A binder for this site must accommodate charged and aromatic side chains lying close together. The target, a DUF1653 domain-containing protein from Microbacteriaceae, presents arginines, a lysine and acidic residues among aromatic rings, and covering any of its charges means paying for the loss of water. The binder is an antibody Fv. All structures and binding effects described here are inferred by computation, not measured.

Target sequence: MPGRYRHFKGGEYEVVLVARDVETEEPVVVYQALYGEQGHWVRSLAEFTAHVSRDGYEGPRFVRHG

Starting design: VH: QVQLVQSGAEVKKPGSSVKVSCKASGGIGRDDSISWVRQAPGQGLEYLGWINLFSGLTKYNEKFKGRVTITADKSTSTAYMELSSLRSEDTAVYYCAREIDGSPDDNFKLYWGQGTMVTVSS VL: DVVMTQSPLSLPVTLGQPASISCRSSQSLLTKRGNNNLYWFQQRPGQSPRRLIYKASNRESGVPDRFSGSGSGTDFTLKISRVEAEDVGVYYCMQDLHSPATFGQGTKLEIK

Here is the predicted structure of the unmutated complex.
Amino acid sequence: MPGRYRHFKGGEYEVVLVARDVETEEPVVVYQALYGEQGHWVRSLAEFTAHVSRDGYEGPRFVRHG
Amino acid sequence: QVQLVQSGAEVKKPGSSVKVSCKASGGIGRDDSISWVRQAPGQGLEYLGWINLFSGLTKYNEKFKGRVTITADKSTSTAYMELSSLRSEDTAVYYCAREIDGSPDDNFKLYWGQGTMVTVSS
Amino acid sequence: DVVMTQSPLSLPVTLGQPASISCRSSQSLLTKRGNNNLYWFQQRPGQSPRRLIYKASNRESGVPDRFSGSGSGTDFTLKISRVEAEDVGVYYCMQDLHSPATFGQGTKLEIK
């Protein structure tokens, strides 16, 4: 869902929309970095909403942040 | 292309400090971090900590918390590792490694600097 | 800290023969999601480390298919089906599930 998110390593992002890949029909998340050059990126919905277990962190890859 | 270039070799006396730089280029604008790892001569690898270049968030190996400081300058995409109160057992090659999240197969991309030899001798 | 124990520490191998390196962790690396946070690195003489295998069994892009990883929980293995001259170096396992990340002591692969 669109909104503000924080990556588990501290980067902040705005999810603009969710689209579908025309060939695979898999949902993809379109999001913008809120730092640096503020580029737009895509990532599969599954990967964006994935759970991370790493370096003592246990939780979502991206956390809704407003 | 993603590149990591580290500062040159250093020779230090016991009790002093060293600051190693790691300049990142390419792949900018994705969430990423710089990790620091060292390798004493003939020994294995030992993890020191990491920093996110943009947020400034850090995490340290507690073994080194009192002696290691990791910082970043986001305007130059450069991370720094400073180790204080140097001892002869701190003699090692110090590597930076850059992790860039964004792999579709639940992986991160990993890139290494060339290493910086730090020699501590009286 | 999680202790990573490799065996053997020295591995002389004849060109064209298989090689196998064992890694055991002091704590389970298996997550509830079924992943194992175990990695294999190769360090050729005079070079920086290079990751070969991630999440126990997945080969990095550009890594020859003669390299494979297996195992789960606390016991893991790196195999080279046919050793080539370019495979000389030190191999490390590493875990990043538990803080801090920790490496095995390394296995030096040499050609006999």

Numbering is sequential along each chain. At the start, heavy-chain E99, D101 and D106 pair with a basic patch formed by target K9, R43, R54 and R61. The first two heavy-chain loops meet target Y13, Y35 and W41, while the light chain follows the stretch from target H51 to G56.

## Step 1: heavy-chain S33G

Heavy-chain S33G is flagged for a predicted loss of affinity. The serine hydrogen-bonds to target K9, and glycine both removes the hydroxyl and loosens the backbone. Either could matter, but the variant cannot be placed reliably on the target, so the cause is uncertain. Serine stays.

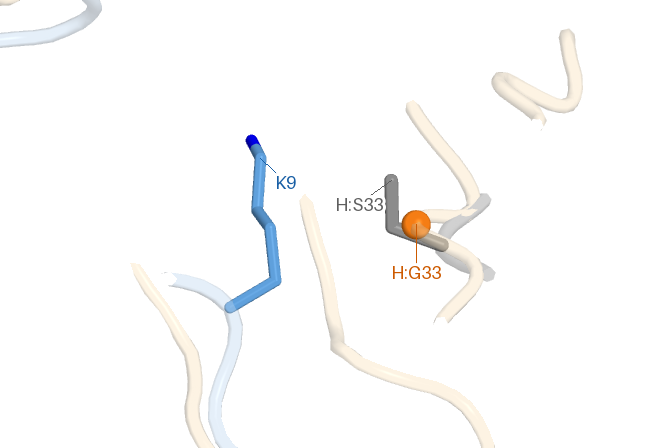
Heavy-chain S33G beside target K9, with the old side chain gray, the new one orange and target residues blue. Each close-up shows one of several predicted models, with close polar atoms joined by dashes; the discussion ignores those that don't recur across predictions.

## Step 2: heavy-chain D101E/S103T

Heavy-chain D101E/S103T is a probable wash for predicted binding. The longer glutamate keeps the salt bridge to target R61 but exchanges R43 for K9 and R54, and loses the hydrogen bond to target H7. Heavy-chain T103 adds a backbone hydrogen bond to target R61, while the first heavy-chain loop loses backbone hydrogen bonds. Gains and losses may cancel, and neither substitution is kept.

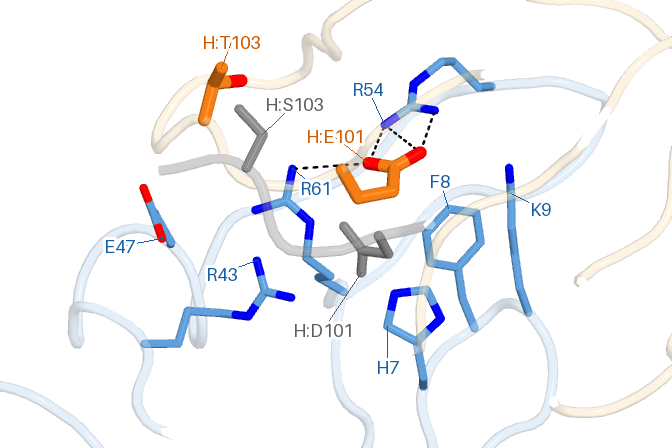
Heavy-chain D101E/S103T with target H7, F8, K9, R43, E47, R54 and R61.

## Step 3: heavy-chain S103R, light-chain P100R

Introducing heavy-chain S103R with light-chain P100R greatly lowers predicted affinity. The serine only grazes target R43 and E47, and the proline only grazes target D55. Added positive charge may be unwelcome near the basic patch, and losing proline may relax its loop. With no dependable model of the complex, neither substitution can be singled out, and both are dropped.

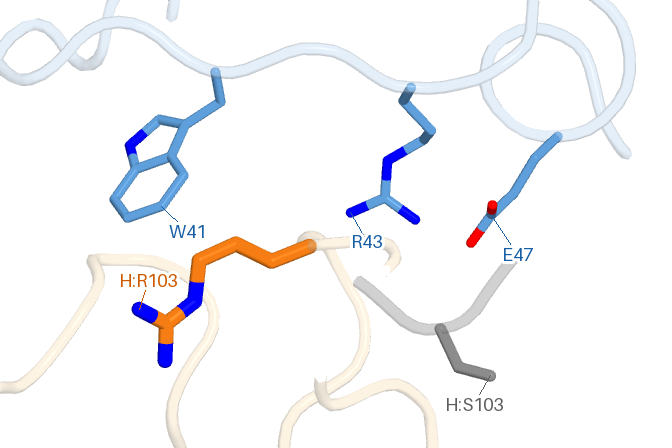
Heavy-chain S103R near target W41, R43 and E47, with the variant laid onto the earlier design's pose.

## Step 4: heavy-chain L57T

The verdict on heavy-chain L57T is neutral for computed binding. Threonine rests against target K9 as leucine does, suggesting that this contact does not need a large hydrophobic group. Nearby, heavy-chain D31 rearranges its hydrogen bonds. The starting design remains the best design so far.

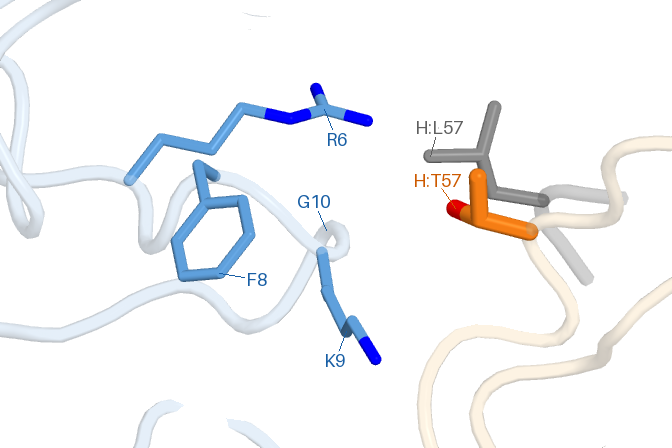
Heavy-chain L57T with target R6, F8, K9 and G10.

## Step 5: light-chain R33M

For light-chain R33M, the prediction is essentially no change in affinity. Arginine lies against target H51 and hydrogen-bonds to it, whereas methionine keeps only the packing. That hydrogen bond appears to be worth little, as is common when water can replace a partner. The substitution is set aside.

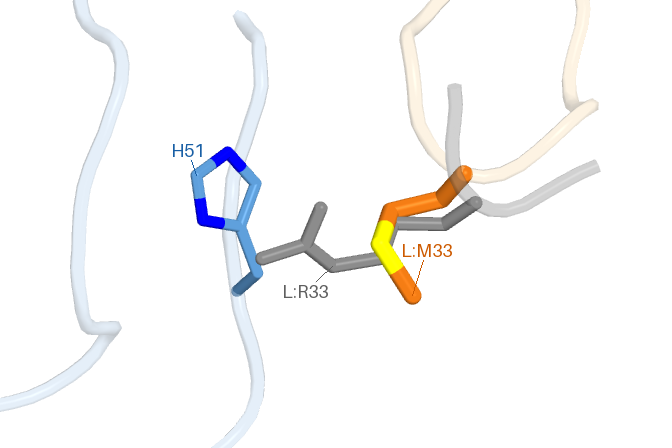
Light-chain R33M beside target H51.

## Step 6: heavy-chain R30P

Heavy-chain R30P comes out as a predicted gain. Arginine contacts target W41 and makes a backbone hydrogen bond to target Y35. Proline gives up that bond but sits against both Y13 and W41 of the target. Its ring suits aromatic faces and restricts the backbone, which may outweigh the backbone hydrogen bonds that its neighbors also lose.

Farther away, heavy-chain P104 meets target A46 and the light-chain K32 backbone bonds to target E58. This variant becomes the best design so far.

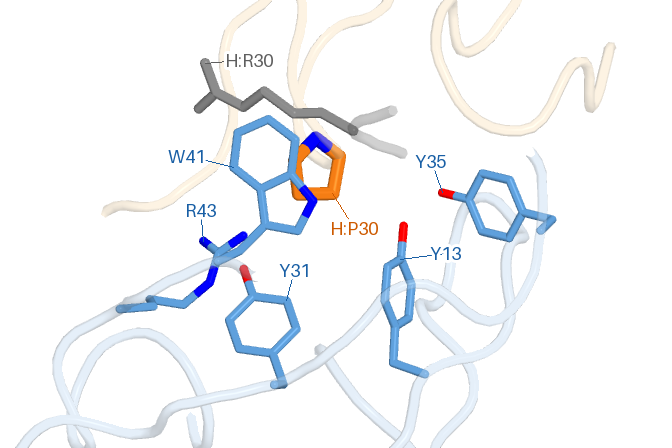
Heavy-chain R30P among target Y13, Y31, Y35, W41 and R43.

## Step 7: heavy-chain F54W

Heavy-chain F54W appears to leave predicted affinity where it is. Phenylalanine touches target A33, Y35 and W41, and tryptophan retains only the two aromatic partners. The larger ring finds no additional residue to contact and is not carried forward.

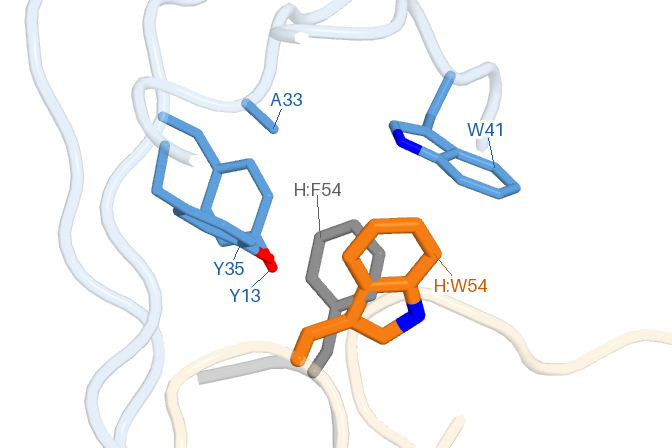
Heavy-chain F54W with target Y13, A33, Y35 and W41.

## Step 8: heavy-chain D106E

Heavy-chain D106E is a probable impairment to modelled binding. In the best design so far, the aspartate fits against target V52, hydrogen-bonds to the S53 backbone and forms a salt bridge with R54. Glutamate merely brushes this region, and heavy-chain D101 loses contact with target F8. Since the charge is unchanged, the extra methylene probably spoils the fit. Aspartate stays.

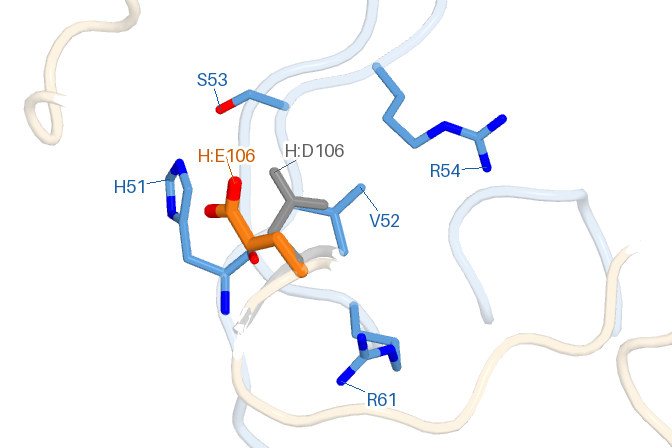
Heavy-chain D106E with target H51, V52, S53, R54 and R61.

## Step 9: heavy-chain F54M/K109P

Introducing heavy-chain F54M/K109P greatly raises predicted affinity. Methionine keeps the contact with target W41 while releasing A33 and Y35. Heavy-chain position 109 has no steady partner on the target as either lysine or proline. Elsewhere, the heavy-chain P30 backbone bonds to target Y35, and heavy-chain D101 gains packing on target H7 and a salt bridge to R43, although some contacts with target F8, K9 and R61 are lost.

Flexible methionine may let the loops settle differently, or proline may shape the base of the third heavy-chain loop while removing a positive charge. Their contributions cannot be separated, and both enter the best design so far.

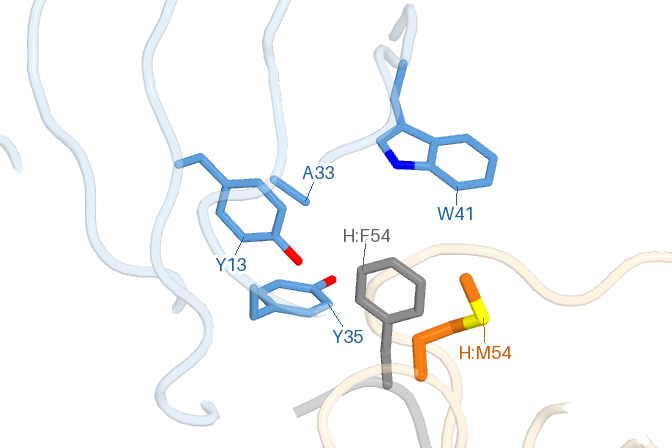
Heavy-chain F54M with target Y13, A33, Y35 and W41.

## Step 10: heavy-chain L57I

Heavy-chain L57I is judged neutral for predicted binding. Leucine now lies against target G10, and isoleucine does the same. Together with the earlier threonine result, this suggests a position that tolerates different branching. Leucine is retained.

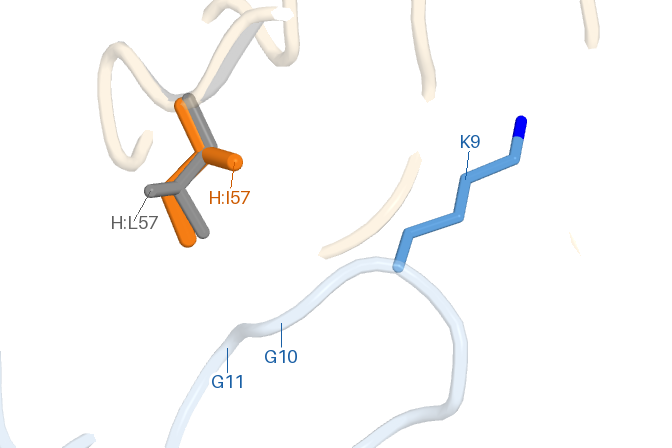
Heavy-chain L57I beside target K9, G10 and G11.

## Step 11: light-chain S99T

The predicted outcome of light-chain S99T is little change in affinity. Both residues hydrogen-bond to the side chain of target D55. Threonine also reaches its backbone, but heavy-chain W50 loses its own bond to that aspartate. One polar contact seems to replace another, and serine stays.

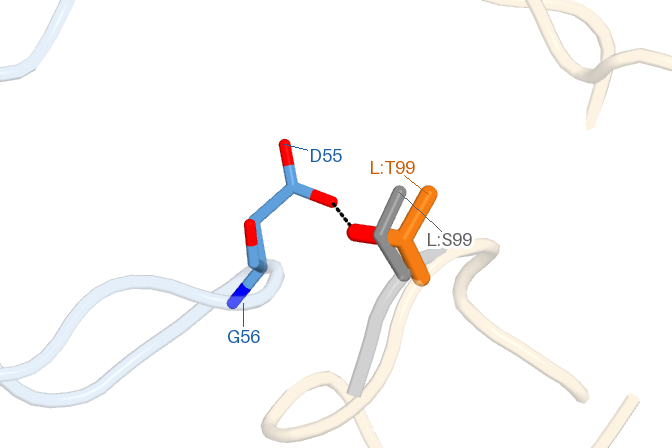
Light-chain S99T with target D55 and G56.

## Step 12: heavy-chain L57I/D106N

Heavy-chain L57I/D106N computes as neutral. Isoleucine again touches target G10. Heavy-chain D106, which now makes a backbone hydrogen bond to target R54 and a salt bridge to R61, gives way to an asparagine bonded to the target H51 backbone. Because asparagine is tolerated where glutamate is not, length may matter more than charge here, although the two are tested in different backgrounds. Neither substitution is kept.

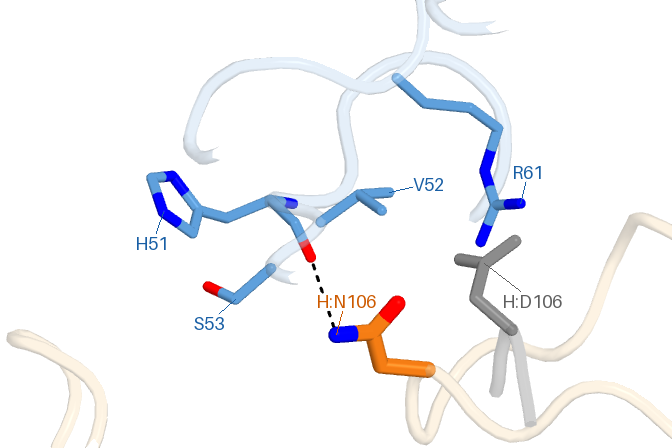
Heavy-chain D106N near target H51, V52, S53 and R61, with the old binder laid onto the new pose.

## Step 13: heavy-chain G102T

Heavy-chain G102T shows no clear effect on predicted affinity. Glycine skims target E47 and R61, and threonine adds only a glancing approach to R43. Heavy-chain D101 and S103 gain backbone hydrogen bonds to target R43 and R61 respectively, perhaps offset by heavy-chain D106 losing its salt bridge. Glycine remains.

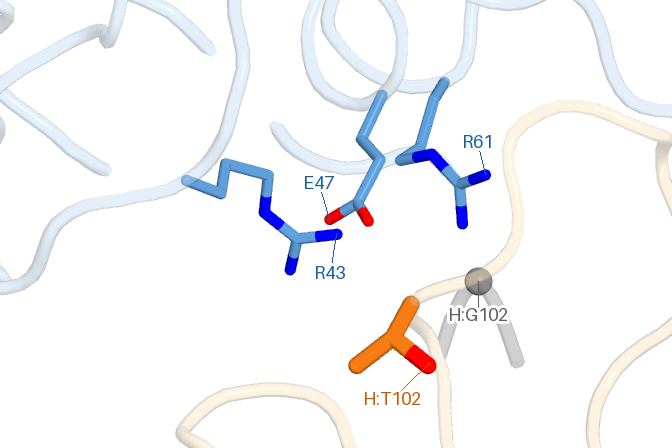
Heavy-chain G102T with target R43, E47 and R61.

## Step 14: heavy-chain D101W

Heavy-chain D101W is expected to impair binding. Aspartate hydrogen-bonds to target H7 and pairs with both R43 and R61. Tryptophan abandons these for packing against target W41, and heavy-chain E99 also loses its salt bridges to target K9 and R54. An aromatic contact apparently cannot repay the loss of charge pairing across the basic patch, and the substitution is dropped.

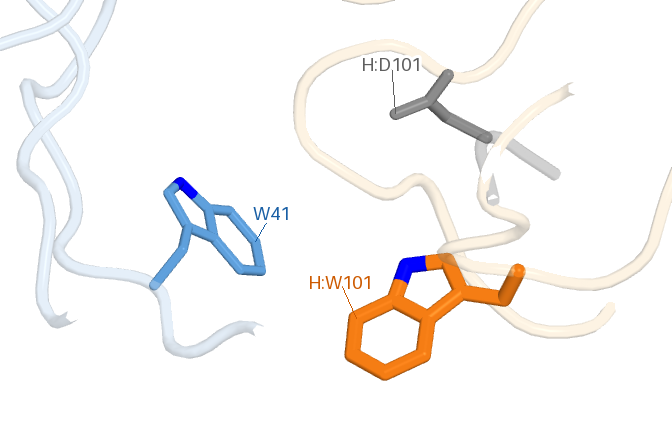
Heavy-chain D101W beside target W41, with the old binder laid onto the new pose.

## Step 15: light-chain R33G/L97F

Introducing light-chain R33G/L97F keeps predicted affinity about level. Glycine gives up the contact with target H51. Phenylalanine preserves leucine's packing on target S53 and its backbone hydrogen bonds with D55 and G56, and extends to target E58. The effects may both be small or may offset each other. The pair is not adopted.

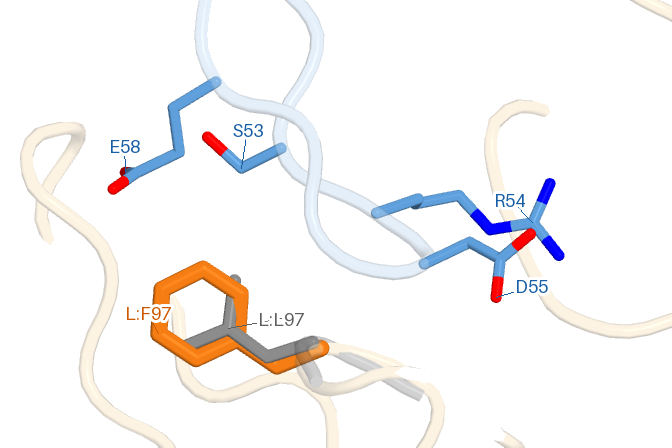
Light-chain L97F with target S53, R54, D55 and E58.

## Step 16: heavy-chain D31L

The verdict on heavy-chain D31L is destabilizing for modelled binding. Leucine keeps the packing against target H7 and Y13 and adds F62, but cannot reproduce aspartate's hydrogen bond to Y13 or salt bridge to R43. Heavy-chain P30 also loses contact with target Y13. Despite its aromatic surroundings, this position seems to need polar interactions, and aspartate stays.

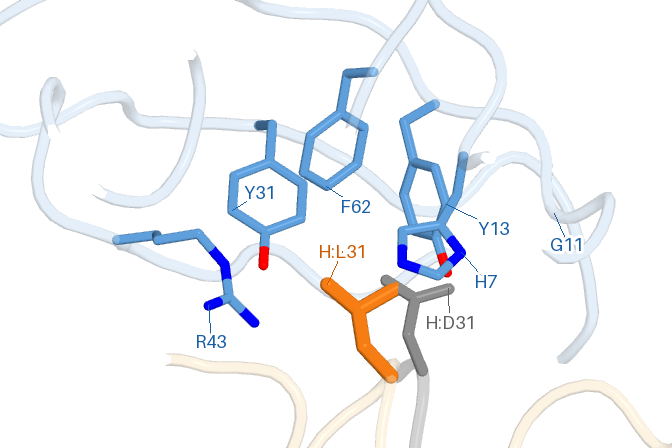
Heavy-chain D31L among target H7, G11, Y13, Y31, R43 and F62.

## Step 17: heavy-chain N52V

For heavy-chain N52V, the prediction is a gain of affinity. Asparagine bonds to the target K9 backbone in the starting design but has no lasting contact by this stage. Valine packs against that lysine, whose long hydrocarbon stem can suit a nonpolar neighbor. Replacing an idle amide with useful packing plausibly explains the gain, and the variant becomes the best design so far.

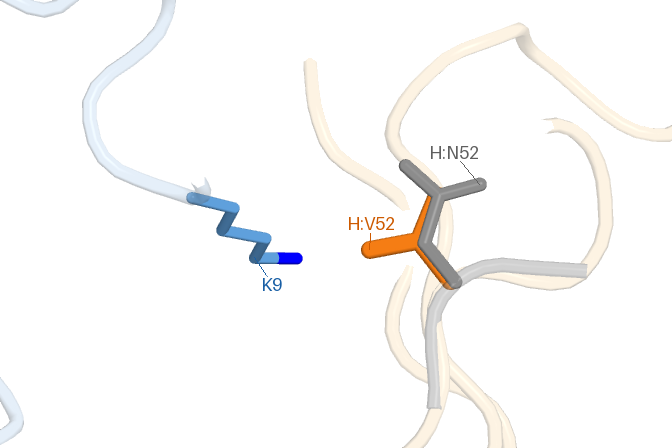
Heavy-chain N52V beside target K9.

## Step 18: heavy-chain F108A

Heavy-chain F108A comes out neutral in the prediction. Phenylalanine contacts target F8, V52 and R54, while alanine holds none of them. The heavy-chain S103 backbone gains a hydrogen bond to target E47, but the contacts do not readily explain why losing the ring costs so little. Phenylalanine is retained.

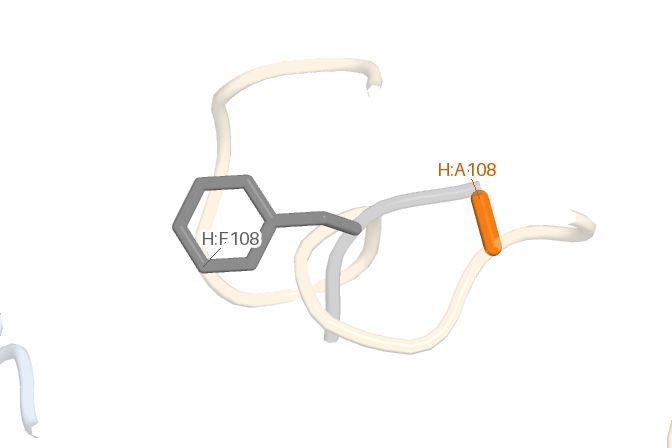
Heavy-chain F108A, with the old binder laid onto the new pose and no target residue close enough to draw.

## What the target asks of a binder

The best design overall is that of step 17, carrying heavy-chain R30P/N52V/F54M/K109P with an unchanged light chain. Its predicted binding is far better than that of the start, and its interface is modelled with confidence.

Final design: VH: QVQLVQSGAEVKKPGSSVKVSCKASGGIGPDDSISWVRQAPGQGLEYLGWIVLMSGLTKYNEKFKGRVTITADKSTSTAYMELSSLRSEDTAVYYCAREIDGSPDDNFPLYWGQGTMVTVSS VL: DVVMTQSPLSLPVTLGQPASISCRSSQSLLTKRGNNNLYWFQQRPGQSPRRLIYKASNRESGVPDRFSGSGSGTDFTLKISRVEAEDVGVYYCMQDLHSPATFGQGTKLEIK

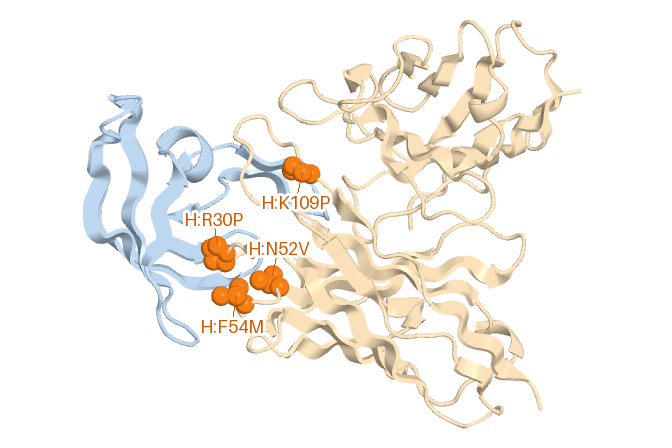
The final complex, with the target pale blue, the binder pale orange and side chains that differ from the start as orange spheres.

The predictions favor acidic side chains facing the basic patch. Heavy-chain D31 and D101 engage target H7 and R43, with D101 also reaching R61, while heavy-chain E99 and light-chain D96 pair with target R54. Target D55 is held by heavy-chain W50 and K59 and the third light-chain loop. Short polar residues are favored at heavy-chain 33, where serine bonds to target K9, and at heavy-chain 106, where aspartate or asparagine fits.

Around these polar contacts, the predictions favor modest nonpolar groups on the heavy chain: proline at 30 against target Y13 and W41, valine at 52 against target K9, and methionine at 54 against target W41, the last supported only together with proline at 109. Heavy-chain 57, 102 and 108 and light-chain 33, 97 and 99 tolerate the substitutions tried without clear benefit.

The predictions argue against hydrophobic replacements for heavy-chain D31 or D101, removing the side chain of heavy-chain S33, lengthening heavy-chain D106, and placing arginines together at heavy-chain 103 and light-chain 100.